A binder for this site on a LuxR family transcriptional regulator from Actinomycetes faces two kinds of chemistry side by side. A helix displays oily leucines, while a neighbouring strand offers threonine hydroxyls and backbone groups that need new hydrogen-bond partners once water is displaced.

Target sequence: MTRVSLAALARDLLALARAADTGRIATTVHGGYDRSLRQTLMALRQGEHVHEHPGEVTVHVLHGRVRLVSGRDSWEGRPGDLLVMPERRHRMEAVQDCAFLFTTAR

Starting nanobody: QLQLVESGGGLVQAGGSLRLSCTASGSYLAIGWFRQGPGKEREFVAYIERSSGDTYYADSVKGRFTISRDNAKNTLYLQMNSLKSEDTAVYYCAAYSLGSSSTGTVWGKGTRVTVSS

Structure prediction before any mutation:
């Protein structure tokens, strides 16, 4: 059994995101070619964003505040929230420096 | 237990190049380079994500340094080009450990890079 502290890793990635030229850092904590489940911890500096294509995706917010934008719609997530992502292209925007666990299935 | 061994540091003239290596003796989630210059705090340089191979750079080195790895040898590289005097530092390899009882960073002993004018 492997244990990873998401809280501790999120703090570290937030510090790295502040130093990175793109304001973004990610680490896959679970997944690979032979796995159906992939989980990636991502940190964004305030004002940064990432976008995803359609698929089965959930986002668990660990720190800060994030906004999901898809077309004309938007939703906000706070620590402890689970966001079930729409089946269309969307953008995750960092309202504050934020960290979240991104889960996808293949 | 994960161990990291750096090599490749040395004295180089400004404008020159060096290639640093870091060999890991175990598994990790992510691995990167940090540096500490004289009288300064340790700072992020570059990072590579194990799963995707995505790379991340500090603003101060973007375009001049390139991080890469050889998975067969479990070795991380930092190609440093267009070196400046402000790049003078001890360079550390660091990795987030797999399978530990707590999330933790493992650090190498460091390799010294001196850039002279």
């Amino acid at each position: 059994m492997t244990r990873v502290s998401l809280a501790a890793l999120a703090r570290d990635l937030l510090a790295l995101a502040r130093a990175a030229d793109t304001g973004r850092i990610a680490t896959t904590v679970h997944g690979g070619y032979d796995r159906s489940l992939r989980q990636t911890l991502m940190a964004l500096r305030q004002g940064e964003h990432v976008h995803e294509h359609p698929g089965e995706v959930t986002v668990h917010v660990l720190h800060g505040r994030v906004r999901l934008v898809s077309g004309r719609d938007s939703w906000e997530g706070r620590p402890g929230d689970l966001l079930v992502m729409p089946e269309r292209r969307h953008r995750m925007e960092a309202v504050q420096d934020c960290a979240f666990l991104f889960t996808t299935a293949r | 237990q994960l161990q990291l061994v750096e090599s490749g540091g040395g004295l180089v003239q400004a404008g020159g190049s060096l290639r640093l290596s870091c060999t890991a003796s175990g598994s990790y989630l992510a691995i990167g380079w940090f540096r500490q210059g004289p009288g300064k705090e340790r700072e992020f340089v570059a990072y590579i994500e194990r799963s995707s191979g995505d790379t991340y750079y500090a603003d101060s080195v973007k375009g001049r340094f390139t991080i890469s790895r050889d998975n067969a040898k479990n070795t991380l590289y930092l190609q440093m080009n267009s070196l400046k005097s402000e790049d003078t530092a001890v360079y550390y390899c660091a990795a987030y450990s797999l399978g530990s009882s707590s999330t933790g960073t493992v650090w190498g002993k460091g390799t010294r890079v001196t850039v002279s004018s």

Residues are numbered sequentially along each chain, not by an antibody scheme. All structures and binding effects here are predicted by computer rather than measured.

## Position 47

Problem: Binder Tyr47 rests against target Ile25 and hydrogen-bonds to Thr27 and the Ala26 backbone. Is Y47W an improvement over the starting design?

Solution: No, it is predicted to be on par, and Tyr47 stays. Trp47 gives up those contacts and reaches target Leu16, so new hydrophobic burial may offset the lost bonds.

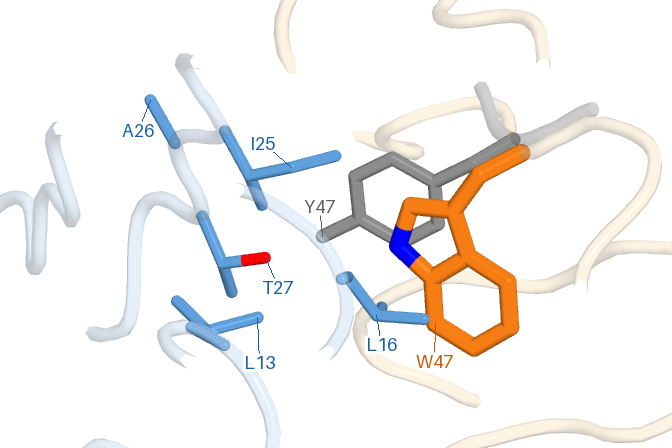
Y47W near target Leu16, Ile25 and Thr27, with the old side chain gray, the new one orange and target residues blue. In every panel, a dashed line is a polar contact in that particular model; the text follows the consensus of the predictions, so the two can differ.

## Positions 30, 49, 98 and 105

Problem: Binder Ala30 grazes target Thr27, while binder Glu49 touches that threonine and bonds to the Thr28 backbone. Binder Leu98 has no steady partner, and Thr105 brushes target Asp12. Would A30L, E49D, L98I and T105D give a firmer hold?

Solution: Yes, the predicted hold is firmer, making this the running best. Leu30 reaches target Leu9, Leu13 and Thr27, and the shorter Asp49 adds hydrogen bonds to both threonine side chains. Ile98 meets target Thr2, and binder Tyr96 gains a bond to the target's Ser5 backbone. Together these gains probably outweigh placing Asp105 beside the like charge of target Asp12.

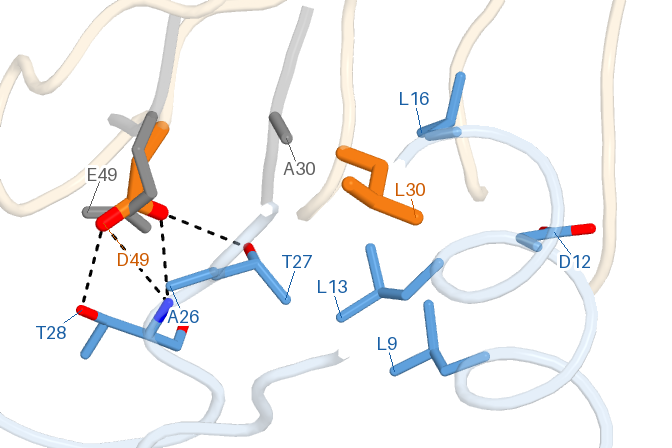
E49D and A30L with target Leu9, Leu13, Thr27 and Thr28.

## Positions 47, 56 and 103

Problem: Binder Tyr47 and Tyr56 both lie against target Ile25 and bond to its strand, while binder Thr103 skims target Arg3. If we swap in Y47F, Y56E and T103S, does the hold change?

Solution: Yes, the binder is predicted to lose hold, and the changes are dropped. Phe47 keeps only target Ile25, Glu56 shifts toward target Thr22, and Ser103 stays marginal. Losing the tyrosines' hydrogen bonds, plus one from binder Asp49 to target Thr28, is a likely cause.

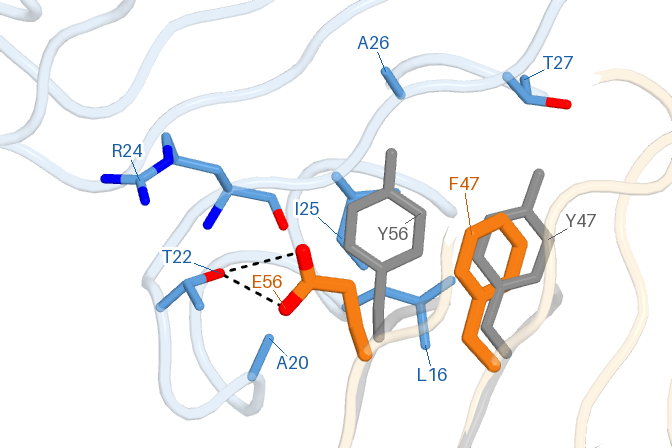
Y56E and Y47F with target Thr22, Ile25, Ala26 and Thr27.

## Position 101

Problem: Binder Ser101 has no lasting target contact in the running best. Briefly: S101D and binding?

Solution: No clear effect is predicted, so serine stays. Asp101 also finds no partner, and its charge presumably remains in water.

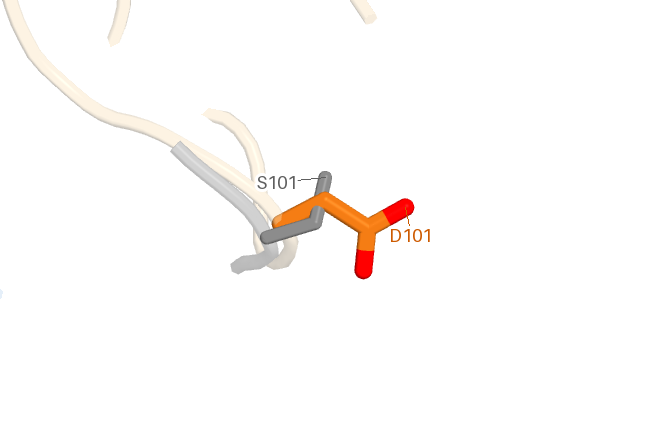
S101D, with no target residue close enough to draw.

## Position 56

Problem: Binder Tyr56 lies along target Arg24, Ile25 and Ala26, bonding to the Ala26 backbone. Does Y56F improve on the running best?

Solution: No, it is a predicted step backward, and Tyr56 stays. Phe56 still covers target Arg24 and Ile25 but cannot make the hydrogen bond, suggesting that the hydroxyl adds something the ring alone cannot.

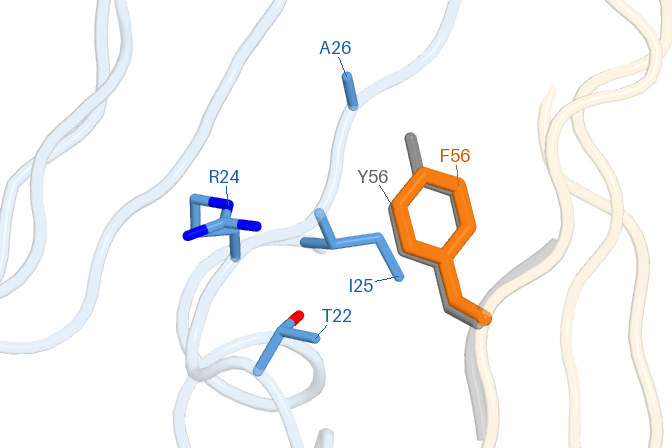
Y56F with target Arg24, Ile25 and Ala26.

## Positions 49, 51 and 98

Problem: Binder Asp49 bonds to target Thr27 and Thr28, binder Ser51 touches target Thr28, and Ile98 meets target Thr2. Would D49I, S51A and I98W make the binder hold more firmly?

Solution: No, far less firmly by prediction, and the variant is discarded. It cannot be placed reliably on the target, so its contacts are unknown. Removing polar groups opposite the threonines may contribute, as may tryptophan's bulk.

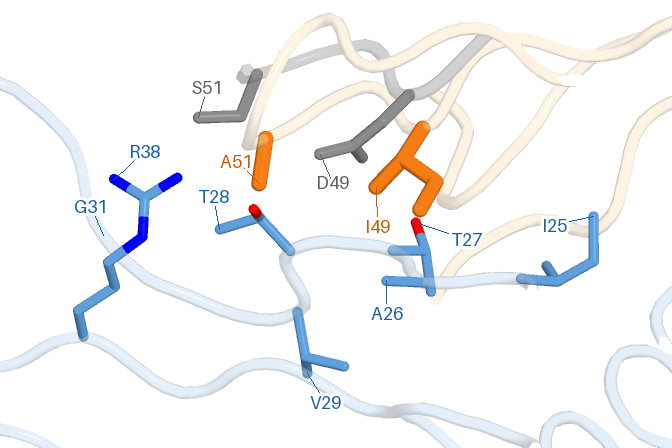
D49I and S51A laid onto the earlier design's pose, near target Thr27 and Thr28.

## Position 96

Problem: Binder Tyr96 touches target Leu9 and bonds to the Ser5 backbone. With Y96F swapped in, does the binder hold any differently?

Solution: Not really; predicted binding is about the same, and the running best stands. Phe96 contacts target Ala8 as well as Leu9, perhaps compensating for the missing hydroxyl.

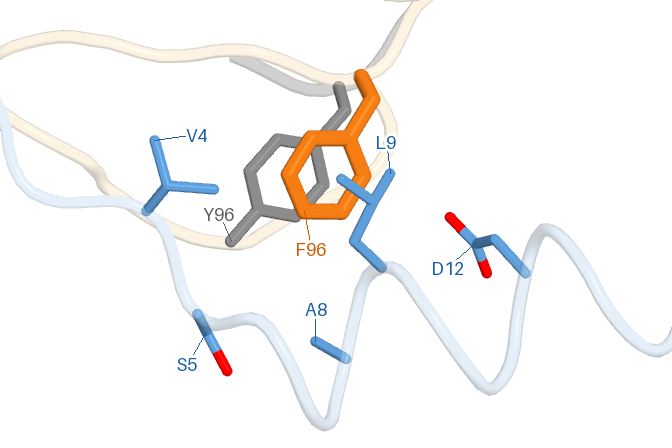
Y96F with target Ser5, Ala8 and Leu9.

## Position 31

Problem: Binder Ile31 makes no steady contact with the target. In short, what does I31L do to binding?

Solution: It improves predicted binding and joins the running best. Leu31 has no steady partner either, and binder Asp49 loses its bond to target Thr27, so the contacts do not explain the gain.

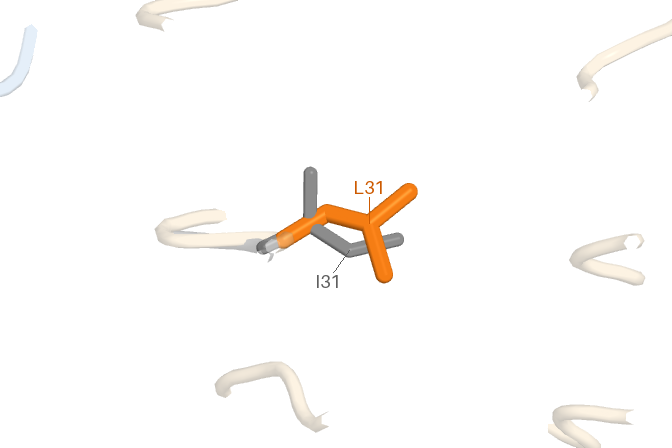
I31L, with no target residue near enough to show.

## Positions 51, 56 and 96

Problem: Binder Ser51 touches target Thr28, Tyr56 covers target Arg24 and Ile25, and binder Tyr96 meets target Ser5 and Leu9. Are S51G, Y56K and Y96F together an improvement?

Solution: No, they are a large predicted step backward and are dropped. Gly51 loses contact, Lys56 lies against target Ala20, Thr22 and Ile25, and Phe96 meets target Ala8 and Leu9. Although new bonds form elsewhere, binder Tyr47 and Asp49 each lose one to the target threonines, suggesting a disturbed fit along the strand.

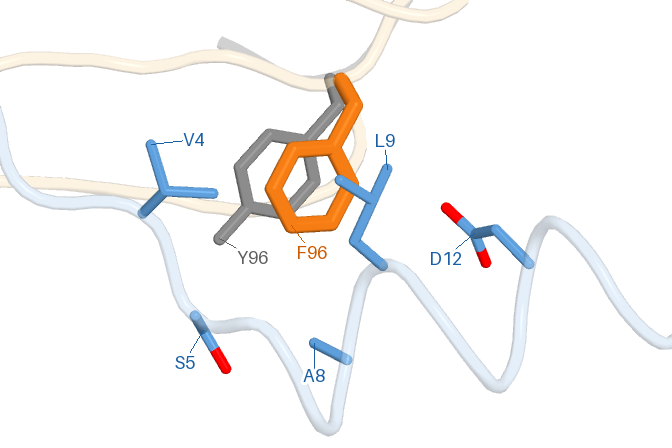
Y96F in this variant, with target Ser5, Ala8 and Leu9.

## Position 56 again

Problem: The ring of binder Tyr56 sits against target Arg24 and Ile25. Would Y56R give a firmer grip?

Solution: No, the computed grip is far weaker, and tyrosine stays. The binder docks differently, with Arg56 forming a salt bridge to target Asp34 near the like charge of Arg35. A flexible, charged chain seems a poor substitute for tyrosine against the strand.

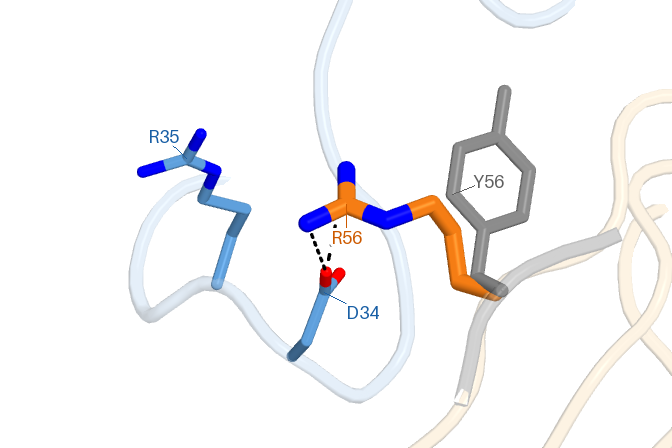
Y56R near target Asp34 and Arg35, with the old binder laid onto the new pose.

## Positions 30, 51, 103 and 105

Problem: Binder Leu30 spans target Leu9, Leu13 and Thr27. Binder Ser51, Thr103 and Asp105 sit by target Thr28, Arg3 and Asp12, respectively. Do L30I, S51A, T103S and D105T alter the hold?

Solution: Yes, it is predicted to loosen, so none is kept. Ile30 reaches only target Leu9, Ala51 still touches target Thr28, and Ser103 has no steady partner. Thr105 removes the charge conflict, but the reduced reach of beta-branched isoleucine may cost more.

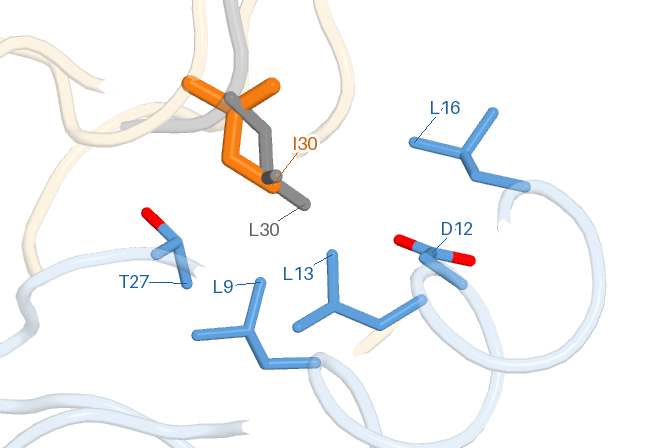
L30I with target Leu9, Leu13 and Thr27.

## Positions 96, 101 and 103

Problem: Binder Tyr96 contacts target Ser5 and Leu9, binder Ser101 has no partner, and Thr103 grazes target Arg3. Briefly: Y96F, S101D and T103H, and binding?

Solution: They improve it in the prediction, giving a new running best. His103 nestles against target Val4 and Ser5, taking over the backbone bond that Tyr96 made. Phe96 covers target Ala8 and Leu9, while binder Asp101 remains free. Binder Leu30 and Ile98 also gain target Leu16 and Val4, respectively. Y96F and S101D are each about neutral in an earlier background, which hints at histidine or the combination, but T103H is never tested alone.

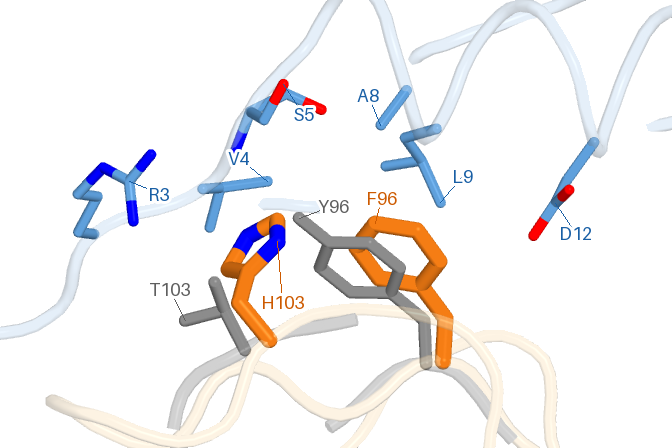
Y96F and T103H with target Val4, Ser5, Ala8 and Leu9.

## Positions 47, 51, 56 and 96

Problem: Binder Tyr47, Ser51 and Tyr56 line the target strand from Arg24 to Thr28, and binder Phe96 covers target Ala8 and Leu9. Do Y47Q, S51N, Y56M and F96R beat the running best?

Solution: No, predicted binding falls sharply, and the changes are dropped. No dependable arrangement emerges to explain why. Plausibly, losing three aromatic rings and bringing a charge to the oily helix removes too much complementarity.

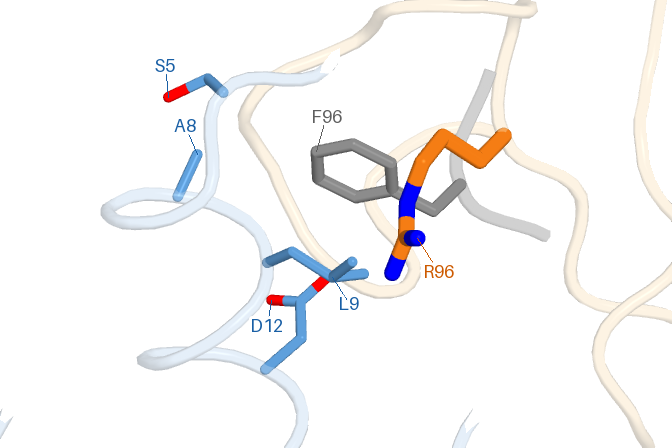
F96R laid onto the earlier design's pose, near target Ala8, Leu9 and Asp12.

## Positions 30, 51 and 98

Problem: Binder Leu30 contacts target Leu9, Leu13, Leu16 and Thr27. Binder Ser51 touches target Thr28, and Ile98 meets target Thr2 and Val4. Would L30K, S51K and I98S tighten the hold?

Solution: No, the modelled hold is much looser, and the running best stands. The binder shifts: Lys30 only brushes target Ile25, Lys51 finds no steady partner, and the Ser98 backbone bonds to target Arg24. The cost of burying lysine among leucines may help drive the move.

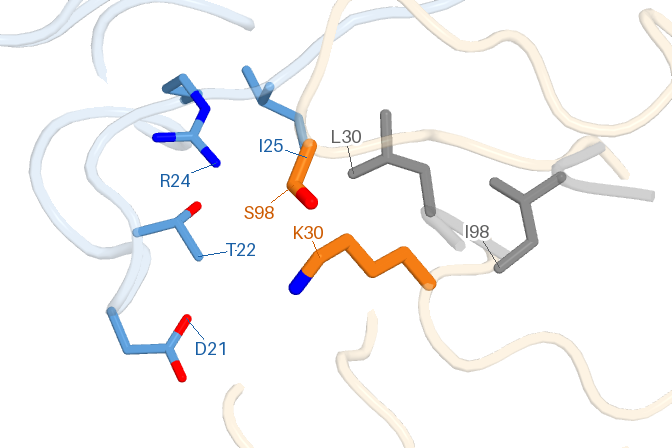
L30K and I98S near target Arg24 and Ile25, with the old binder laid onto the new pose.

## Positions 30, 49 and 98

Problem: Binder Leu30 sits among the target's helix leucines, Asp49 bonds to target Thr28, and Ile98 covers target Thr2 and Val4. If we swap in L30V, D49L and I98S, is the grip any different?

Solution: Yes, it is predicted to be far weaker, and the variant is set aside. Its placement is too uncertain to read contacts from. Valine and serine offer less nonpolar surface, and leucine cannot replace aspartate's hydrogen bonds, so all three may contribute.

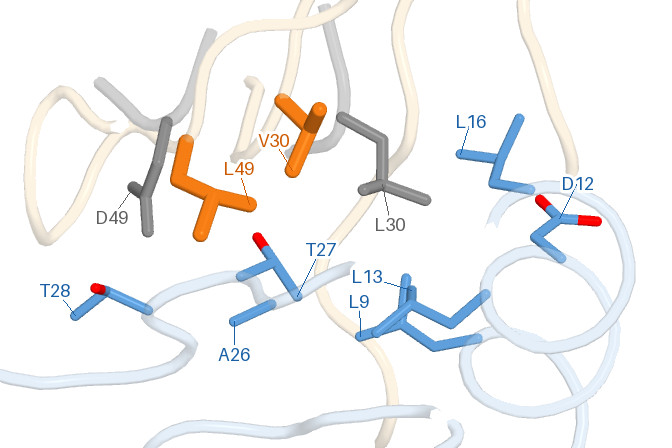
L30V and D49L laid onto the earlier design's pose, near target Leu13, Thr27 and Thr28.

## Positions 56, 96 and 105

Problem: Binder Tyr56 contacts target Arg24 through Ala26, Phe96 covers target Ala8 and Leu9, and binder Asp105 neighbours target Asp12. In brief, how do Y56N, F96M and D105H affect binding?

Solution: They greatly impair predicted binding and are not kept. With no trustworthy complex to inspect, one possibility is that losing two rings outweighs any relief of charge repulsion.

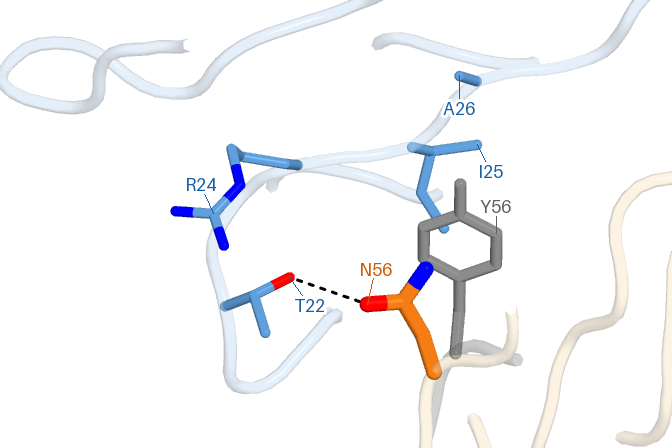
Y56N with target Arg24, Ile25 and Ala26.

## What this target wants

The best design carries A30L, I31L, E49D, Y96F, L98I, S101D, T103H and T105D. It has a confidently modelled interface and is predicted to bind far better than the start.

Final sequence: QLQLVESGGGLVQAGGSLRLSCTASGSYLLLGWFRQGPGKEREFVAYIDRSSGDTYYADSVKGRFTISRDNAKNTLYLQMNSLKSEDTAVYYCAAFSIGSDSHGDVWGKGTRVTVSS

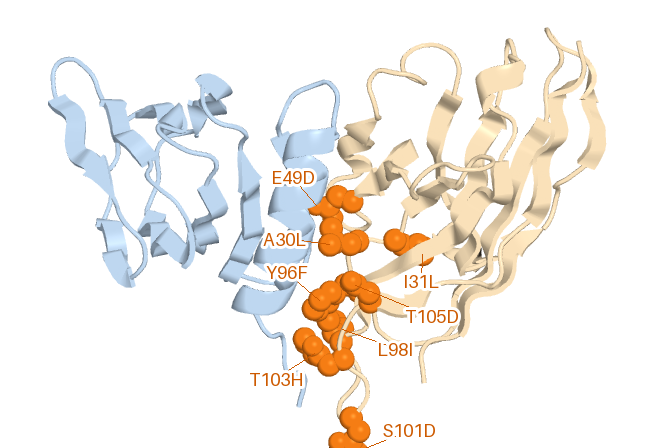
The final complex, with the target pale blue, the binder pale orange and side chains that differ from the start as orange spheres.

Against the target helix, the predictions favor nonpolar side chains: leucine at binder position 30 and an aromatic ring at 96. Along the strand, they favor hydrogen-bonding groups: tyrosines at binder positions 47 and 56, aspartate at 49 and a small serine at 51. Tryptophan is tolerated at 47, whereas even phenylalanine falls short at 56.

Binder Ile98 and His103 cover the target's N-terminal loop, and binder Leu31 is favored without steady contact. Binder Phe34 and Phe44 meet target Leu16, and binder Lys62 pairs with target Asp21, though no variant tests these.

The predictions argue against charge at binder position 56. They also disfavor shorter or charged residues at 30, nonpolar ones at 49 and serine at 98, though that evidence comes only from combined changes.